# Designing a minibinder against a Cro/CI family regulator

The target is a Cro/CI family transcriptional regulator from Enterobacterales, or possibly one domain of it: MLKESVLKFYGGPSKTAAAIGITHSAVCQWGRVIPEKQAFVLERLTKKKLKYDPKMYAKHRSSIA

The starting design is a helical minibinder of 92 residues: SNEEQARKTRRFARRLKRRILRNGKSAEEILRIIAEEVKEAAASGVGLYAIMDATLKVLVKVLGGDEDKFVAFMERNARAFNRIWNKADALQ

The two are predicted to dock like this:
Amino acid sequence: MLKESVLKFYGGPSKTAAAIGITHSAVCQWGRVIPEKQAFVLERLTKKKLKYDPKMYAKHRSSIA
Amino acid sequence: SNEEQARKTRRFARRLKRRILRNGKSAEEILRIIAEEVKEAAASGVGLYAIMDATLKVLVKVLGGDEDKFVAFMERNARAFNRIWNKADALQ
């Protein structure tokens, strides 16, 4: 779920923070793709107008140490 | 296994729904029940997103399938839900 899409839906960082119960600073610190937990919740809060896409959060686990 | 995860998730969802319908007289009681059942499921090895999906689906059902009531409940209690998810995540 893109940060830009979430901010557009709610009308900015402050309104987004209020709707999902986190700080304005936490919203502002989001990267291009928002945290997966928040995306999962936001799909339901927006009645699927914003969609959770698992492929955006599928991180390859290449070789390990 | 995936089958074991699915079985545990179904058990979590059934128990959560039963407890909320039986004892969820207020938002405070509903949130306490969710916090307890989520913590137990996370500690028993149910994945966080399976727990979250099941919890949100149960909430929609116990609110009579009313998505507007569900959204209002989630937004009103958003900080409490964030604490519940973060504690469950820490147990993974």

The site has a nonpolar portion, including target Ala19, Ile20, Gly21, Phe40, Val41 and Leu45, alongside the polar Gln38 and the charged Glu36, Lys37, Arg44 and Lys47. The binder meets it with helices 3 and 4. All structures and outcomes here are computed, with each model judged at its interface, and none is measured.

Each variant is built on the best design so far and compared with it. Its substitutions carry forward only if it improves on that design.

## 1. Asp68→Ala + Ala78→Met

In binder helix 4, Asp68 forms a salt bridge with target Lys47, and Ala78 rests against target Ile20. The variant is predicted to bind far more weakly. It cannot be placed reliably on the target, so there are no new contacts to read. Lost charge pairing or crowding by methionine could be responsible.

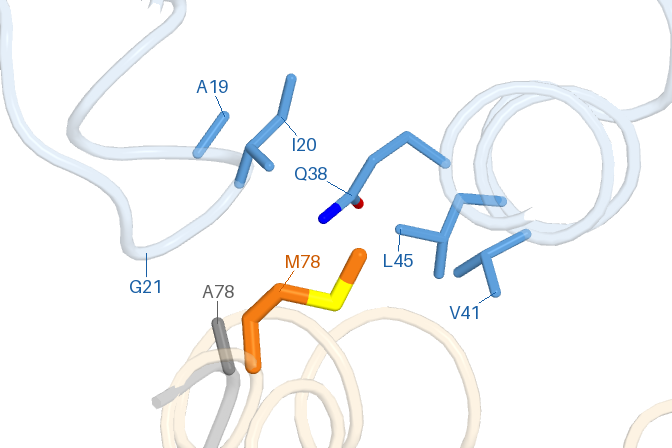
Ala78→Met near target Ala19, Ile20 and Gly21, with the old side chain gray, the new one orange and target residues blue. The close-ups each come from a single predicted structure, whose polar contacts are dashed; only those that persist from model to model count as bonds in the text.

## 2. Met74→Tyr + Asp89→Glu

Also in helix 4, Met74 touches target Leu45, while Asp89 pairs with target Lys37. This variant is expected to be a much stronger binder, and both substitutions carry forward.

Tyr74 reaches target Val41 as well as Leu45, and Glu89 keeps the salt bridge. Binder Phe70 gains contact with target Leu45 and binder Glu75 with target Ala19, although binder Asp53 loses its salt bridge to target Arg44. Tyrosine plausibly fits the nonpolar patch better, but glutamate's longer reach may also contribute.

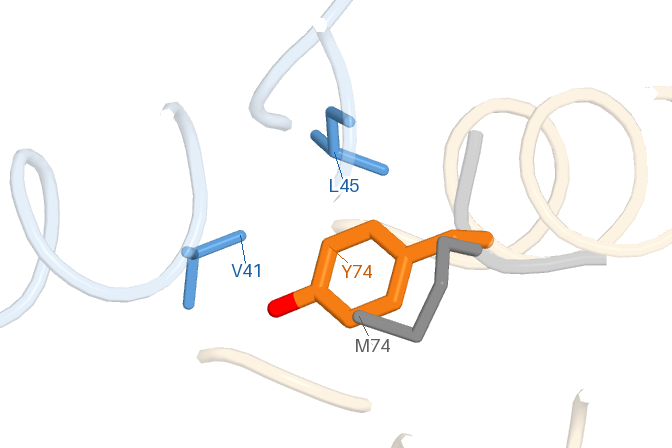
Met74→Tyr beside target Val41 and Leu45.

## 3. Ala42→Val + Glu75→Ala

Ala42, in helix 2, makes no lasting contact with the target, while Glu75 touches target Ala19. Predicted binding is about the same. Neither new residue engages the target, and binder Met52 and Asp53 lose contact with target Phe40. The Ala19 contact appears dispensable.

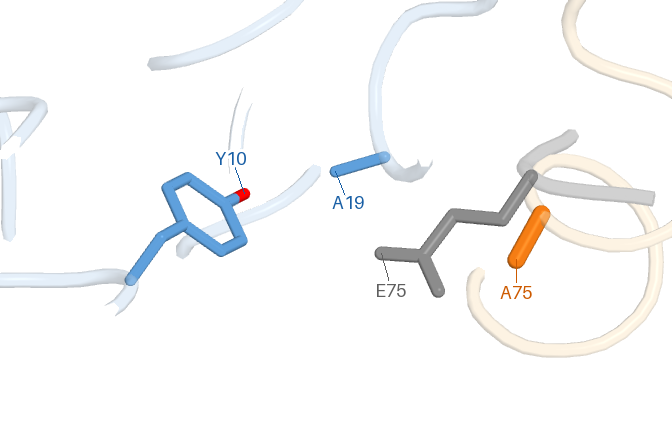
Glu75→Ala near target Tyr10 and Ala19.

## 4. Ala78→Ile

The methyl group of binder Ala78 sits against target Ile20. With isoleucine there, the design is predicted to bind more weakly. Ile78 touches target Ile20 and Gly21, but binder Phe70 and Glu75 let go of target Leu45 and Ala19. A bulkier side chain may wedge helix 4 away from the surface.

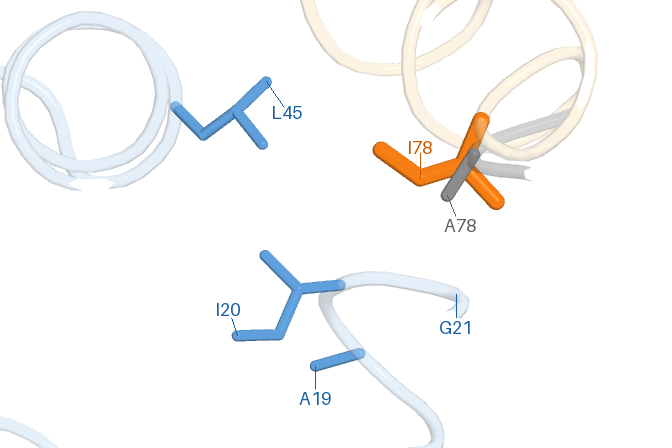
Ala78→Ile beside target Ile20 and Gly21.

## 5. Ala50→Tyr + Asp68→Trp

Ala50, in helix 3, has no regular target partner, whereas Asp68 pairs with target Lys47. The variant is expected to be a weaker binder. Tyr50 finds no partner either, and Trp68 lies against the lysine without balancing its charge. The missing salt bridge is a likely cause, though it is not tested alone.

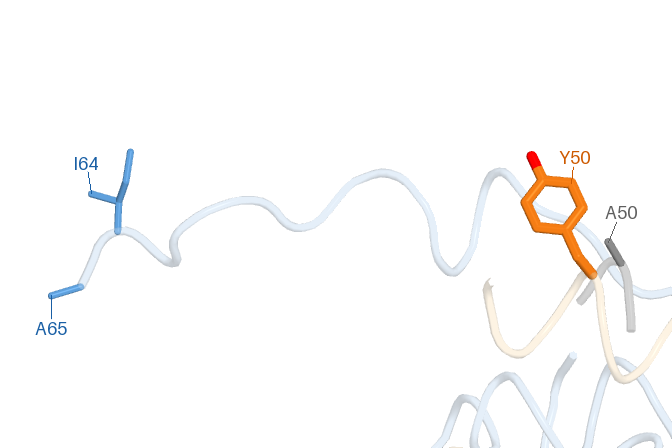
Ala50→Tyr near target Ile64 and Ala65.

## 6. Tyr74→Asn + Glu75→Leu

Binder Tyr74 covers target Val41 and Leu45, and its neighbor Glu75 meets target Ala19. This design is predicted to bind much more weakly. Leu75 keeps the Ala19 contact, but Asn74 reaches only Leu45. A short, polar amide probably makes a poor cover for this hydrophobic patch.

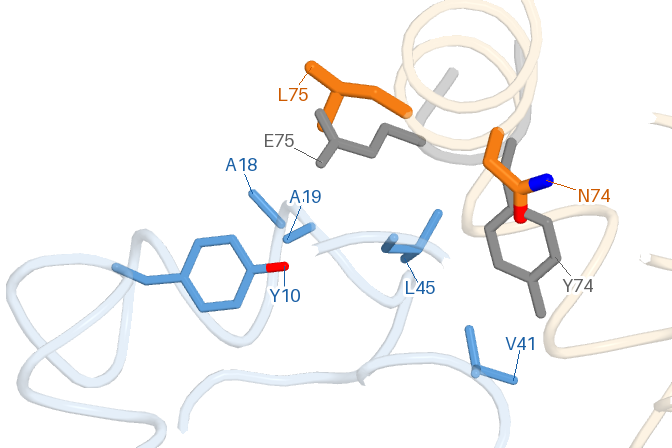
Tyr74→Asn + Glu75→Leu near target Ala19, Val41 and Leu45.

## 7. Phe70→Trp + Arg79→Leu

In helix 4, Phe70 lies against target Arg44 and Leu45, and Arg79 against target Gly21. The result is expected to be a far weaker binder. Trp70 keeps both partners, Leu79 only grazes Gly21, and binder Asp53 regains its salt bridge with target Arg44. These contacts do not readily explain so large a loss.

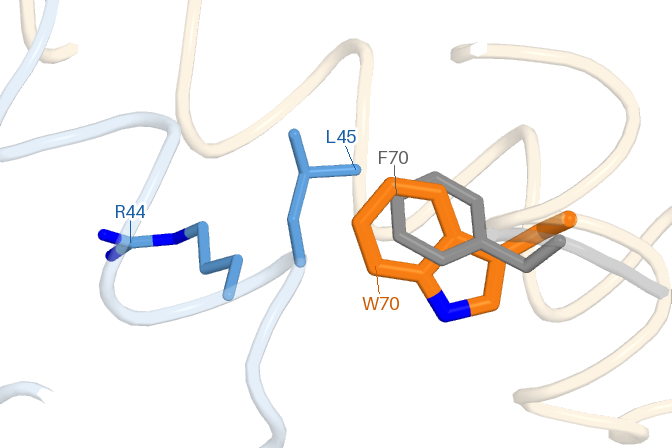
Phe70→Trp beside target Arg44 and Leu45.

## 8. Asp53→Val + Tyr74→Phe

Asp53, in helix 3, touches target Phe40, while Tyr74 spans target Val41 and Leu45. The variant is predicted to bind far more weakly. Both new residues keep those partners, but binder Met52 loses target Phe40 and binder Glu75 loses target Ala19. The tyrosine hydroxyl may matter, or valine, a poor helix former, may disturb helix 3.

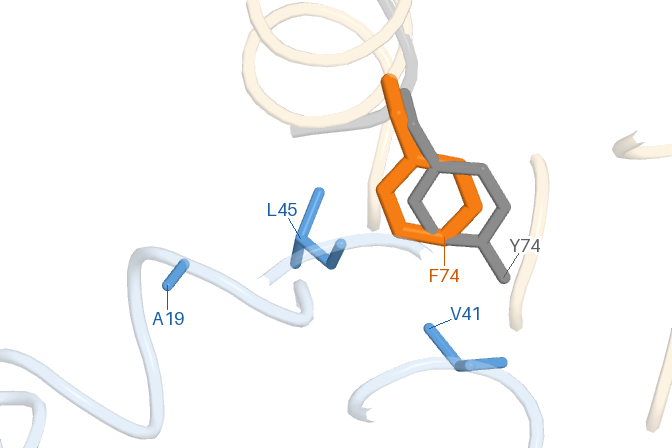
Tyr74→Phe near target Ala19, Val41 and Leu45.

## 9. Tyr74→Gln + Arg79→Lys

The ring of binder Tyr74 meets target Val41 and Leu45, and Arg79 leans on target Gly21. A much weaker binder is expected from this pair. Lys79 preserves its contact, but Gln74 misses Val41, and binder Phe70 loses target Leu45. As with asparagine, poorer coverage of the nonpolar patch is a reasonable explanation.

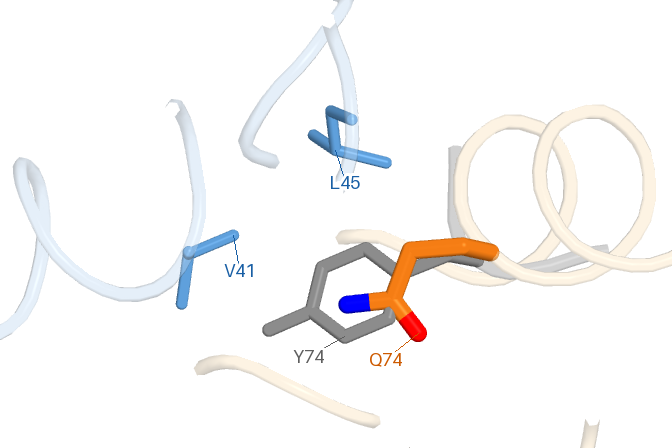
Tyr74→Gln beside target Val41 and Leu45.

## 10. Ile30→Thr

Ile30 lies in binder helix 2, away from the interface. Predicted binding is essentially unchanged. Threonine is also out of the target's reach, which probably explains why the added polarity makes little difference.

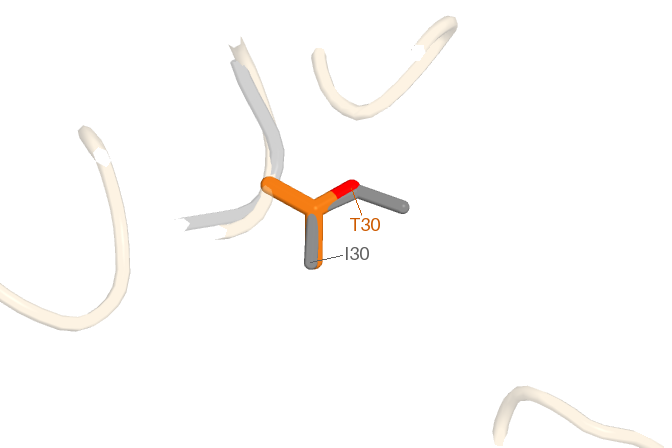
Ile30→Thr, with no target residue near enough to draw.

## 11. Gln5→Arg + Arg10→Leu

Neither of these helix 1 residues consistently touches the target. The variant is predicted to bind about as tightly as the best design so far. Arg5 brushes target Ala65, Leu10 stays clear, and binder Lys57 approaches the similarly charged target Arg44. Both substitutions seem too peripheral to matter.

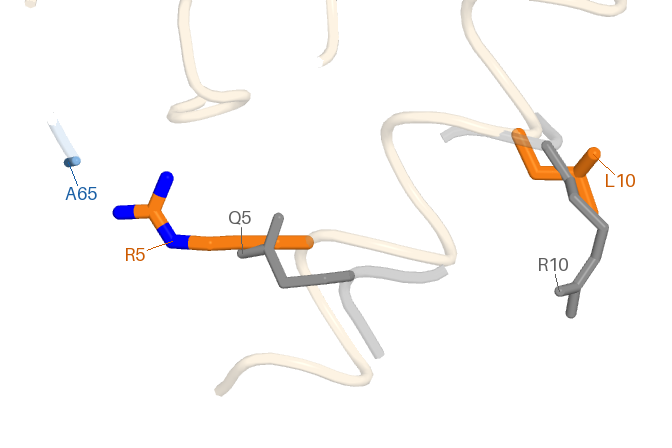
Gln5→Arg + Arg10→Leu, shown with target Ala65.

## 12. Leu56→Phe

Leu56, in helix 3, rests against target Arg44. With phenylalanine, the design is predicted to bind more tightly and becomes the best design so far.

Phe56 keeps the same partner, and binder Tyr49 gains a hydrogen bond to target Glu36, while binder Phe70 and Glu75 lose target Leu45 and Ala19. An aromatic face can lie favorably against arginine's flat, positively charged end, which may explain the improvement.

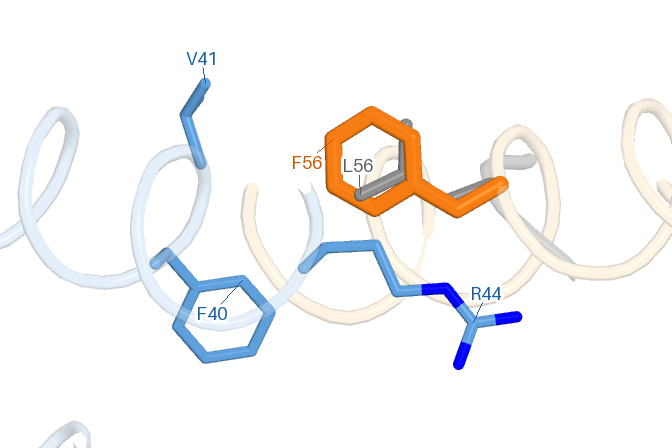
Leu56→Phe near target Phe40, Val41 and Arg44.

## 13. Thr55→Val + Val71→Met

Thr55, in helix 3, has no consistent target partner, and Val71, in helix 4, touches target Leu45. This variant is expected to be a weaker binder. Val55 remains unengaged, Met71 trades Leu45 for target Lys47, and binder Met52 loses target Lys37. Methionine may be too long for the space valine fills.

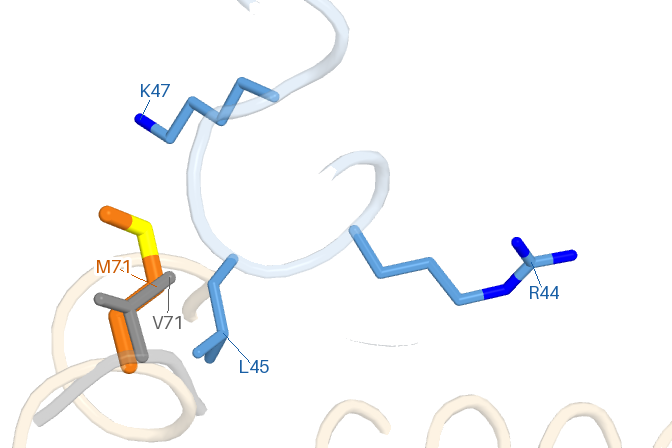
Val71→Met near target Arg44, Leu45 and Lys47.

## 14. Val71→Arg

Binder Val71 makes a nonpolar contact with target Leu45. The arginine variant is predicted to bind far more weakly. The binder adopts a different placement, with Arg71 forming a salt bridge to target Glu36. A long, positive side chain probably fits badly near target Arg44 and Lys47, and the new salt bridge does not appear to compensate.

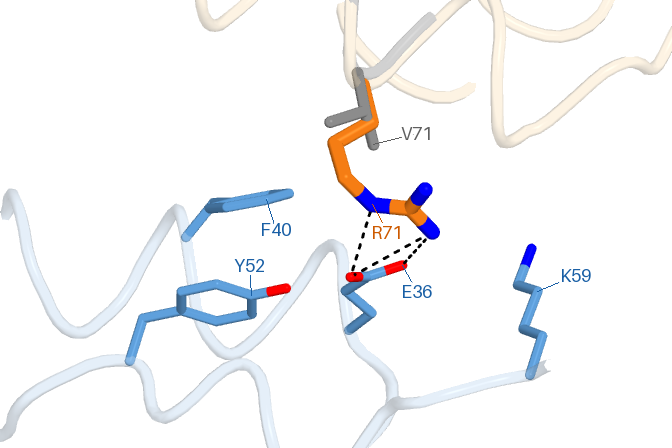
Val71→Arg near target Glu36 and Phe40, with the earlier binder superimposed on the variant.

## 15. Tyr74→Ile + Asn82→Tyr

Tyr74 covers target Val41 and Leu45. Farther along helix 4, Asn82 touches target Gly21 and hydrogen-bonds to target Gln38. The variant is expected to be a much weaker binder. Ile74 retains only Leu45, Tyr82 moves to target Ile22, and the binder shifts, with its Tyr49 losing the bond to target Glu36. Either substitution could upset the fit.

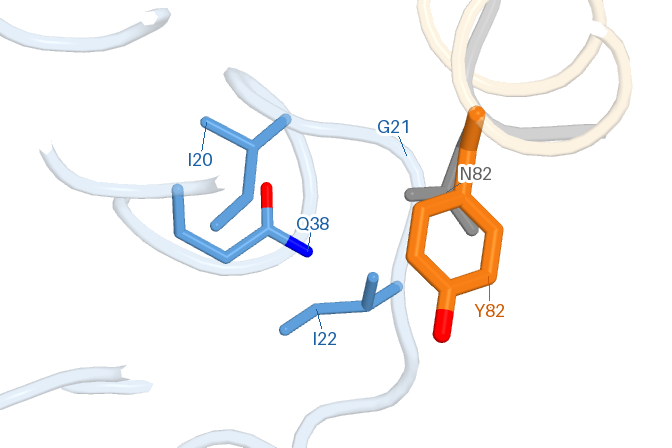
Asn82→Tyr near target Gly21, Ile22 and Gln38.

## 16. Arg79→Lys

Binder Arg79 lies against Gly21 in a target loop. Predicted binding stays about level, so arginine is retained. Lysine offers the same contact and charge. This tolerance suggests that Tyr74→Gln drives the loss in variant 9.

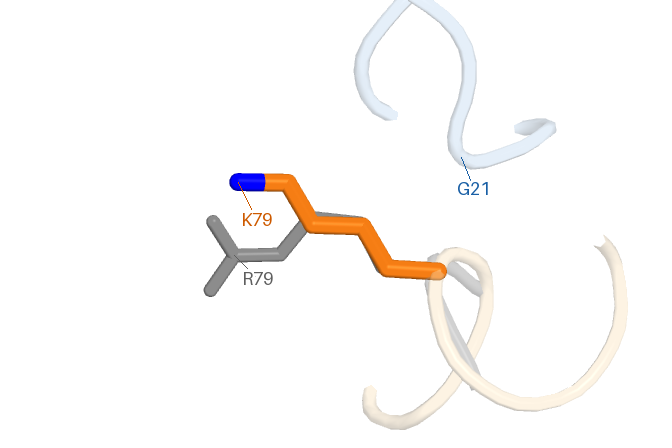
Arg79→Lys beside target Gly21.

## 17. Leu31→Ile + Val71→Ala

Leu31, in helix 2, is outside the interface, while Val71 meets target Leu45. This design is predicted to bind more weakly. Ala71 scarcely reaches Leu45, and binder Asn82 loses contact with target Gly21. Alanine seems too small here, although Ile31, still off the interface, could act indirectly.

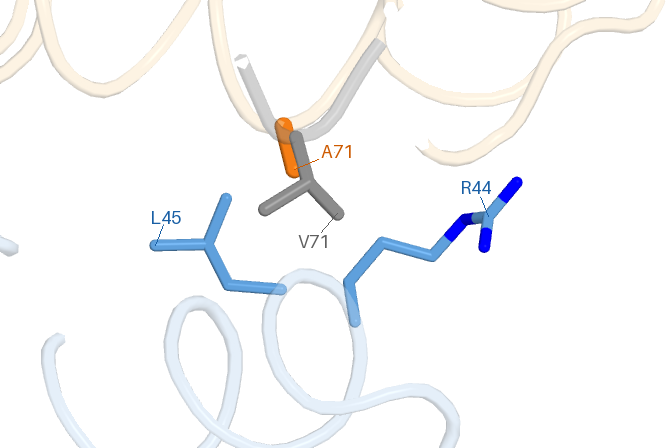
Val71→Ala beside target Arg44 and Leu45.

## 18. Asn82→Leu

Binder Asn82 sits against target Gly21 and hydrogen-bonds to target Gln38. The leucine variant is expected to be a weaker binder. Leu82 only skims target Ile20, Gly21, Ile22, Lys37 and Gln38, and binder Tyr49 loses its bond to target Glu36. Leucine is similar in size but its side chain cannot hydrogen-bond, suggesting that the amide matters.

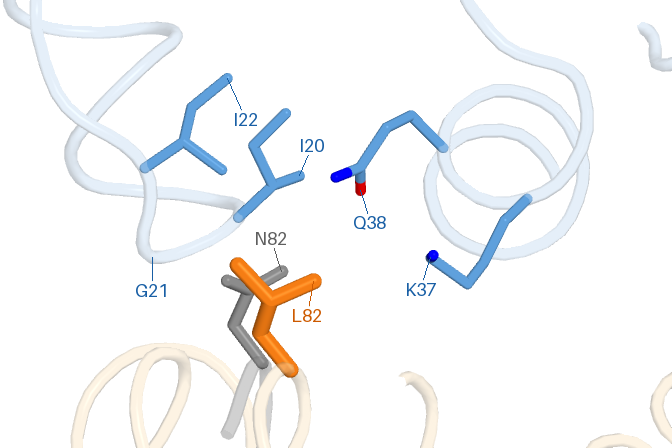
Asn82→Leu among target Ile20, Gly21, Ile22, Lys37 and Gln38.

## What this target wants from a binder

The best design overall carries Leu56→Phe + Met74→Tyr + Asp89→Glu and is predicted to bind far more tightly than the starting design: SNEEQARKTRRFARRLKRRILRNGKSAEEILRIIAEEVKEAAASGVGLYAIMDATFKVLVKVLGGDEDKFVAFYERNARAFNRIWNKAEALQ

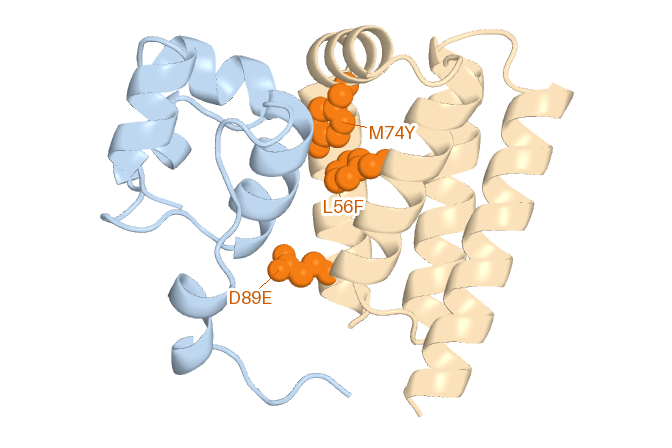
The final complex, with the target pale blue, the binder pale orange, and the side chains from Leu56→Phe + Met74→Tyr + Asp89→Glu as orange spheres.

The predictions favor aromatic residues at two binder positions: Phe56 against target Arg44, and Tyr74 over target Val41 and Leu45. Only the benefit of Phe56 is isolated, but every variant replacing Tyr74, even with phenylalanine, fares much worse, always alongside a second substitution. Nearby, compact side chains are favored, with Val71 against target Leu45 and Ala78 against target Ile20.

The models also favor matched polar partners: binder Asn82 with target Gln38, Asp68 with target Lys47, and Glu89 with target Lys37. Binder Leu48, Tyr49, Met52 and Asn86 complete the interface around target Glu36, Lys37 and Phe40, though no variant tests them.

The predictions argue against extra bulk at binder position 78, a longer, smaller or positive side chain at 71, and removing the charge at 68 or the amide at 82. Trp70, Leu79 and Val53 are suspect, but appear only in paired substitutions. Lysine is tolerated at 79, and the substitutions tried in helices 1 and 2 bring no evident gain in predicted binding.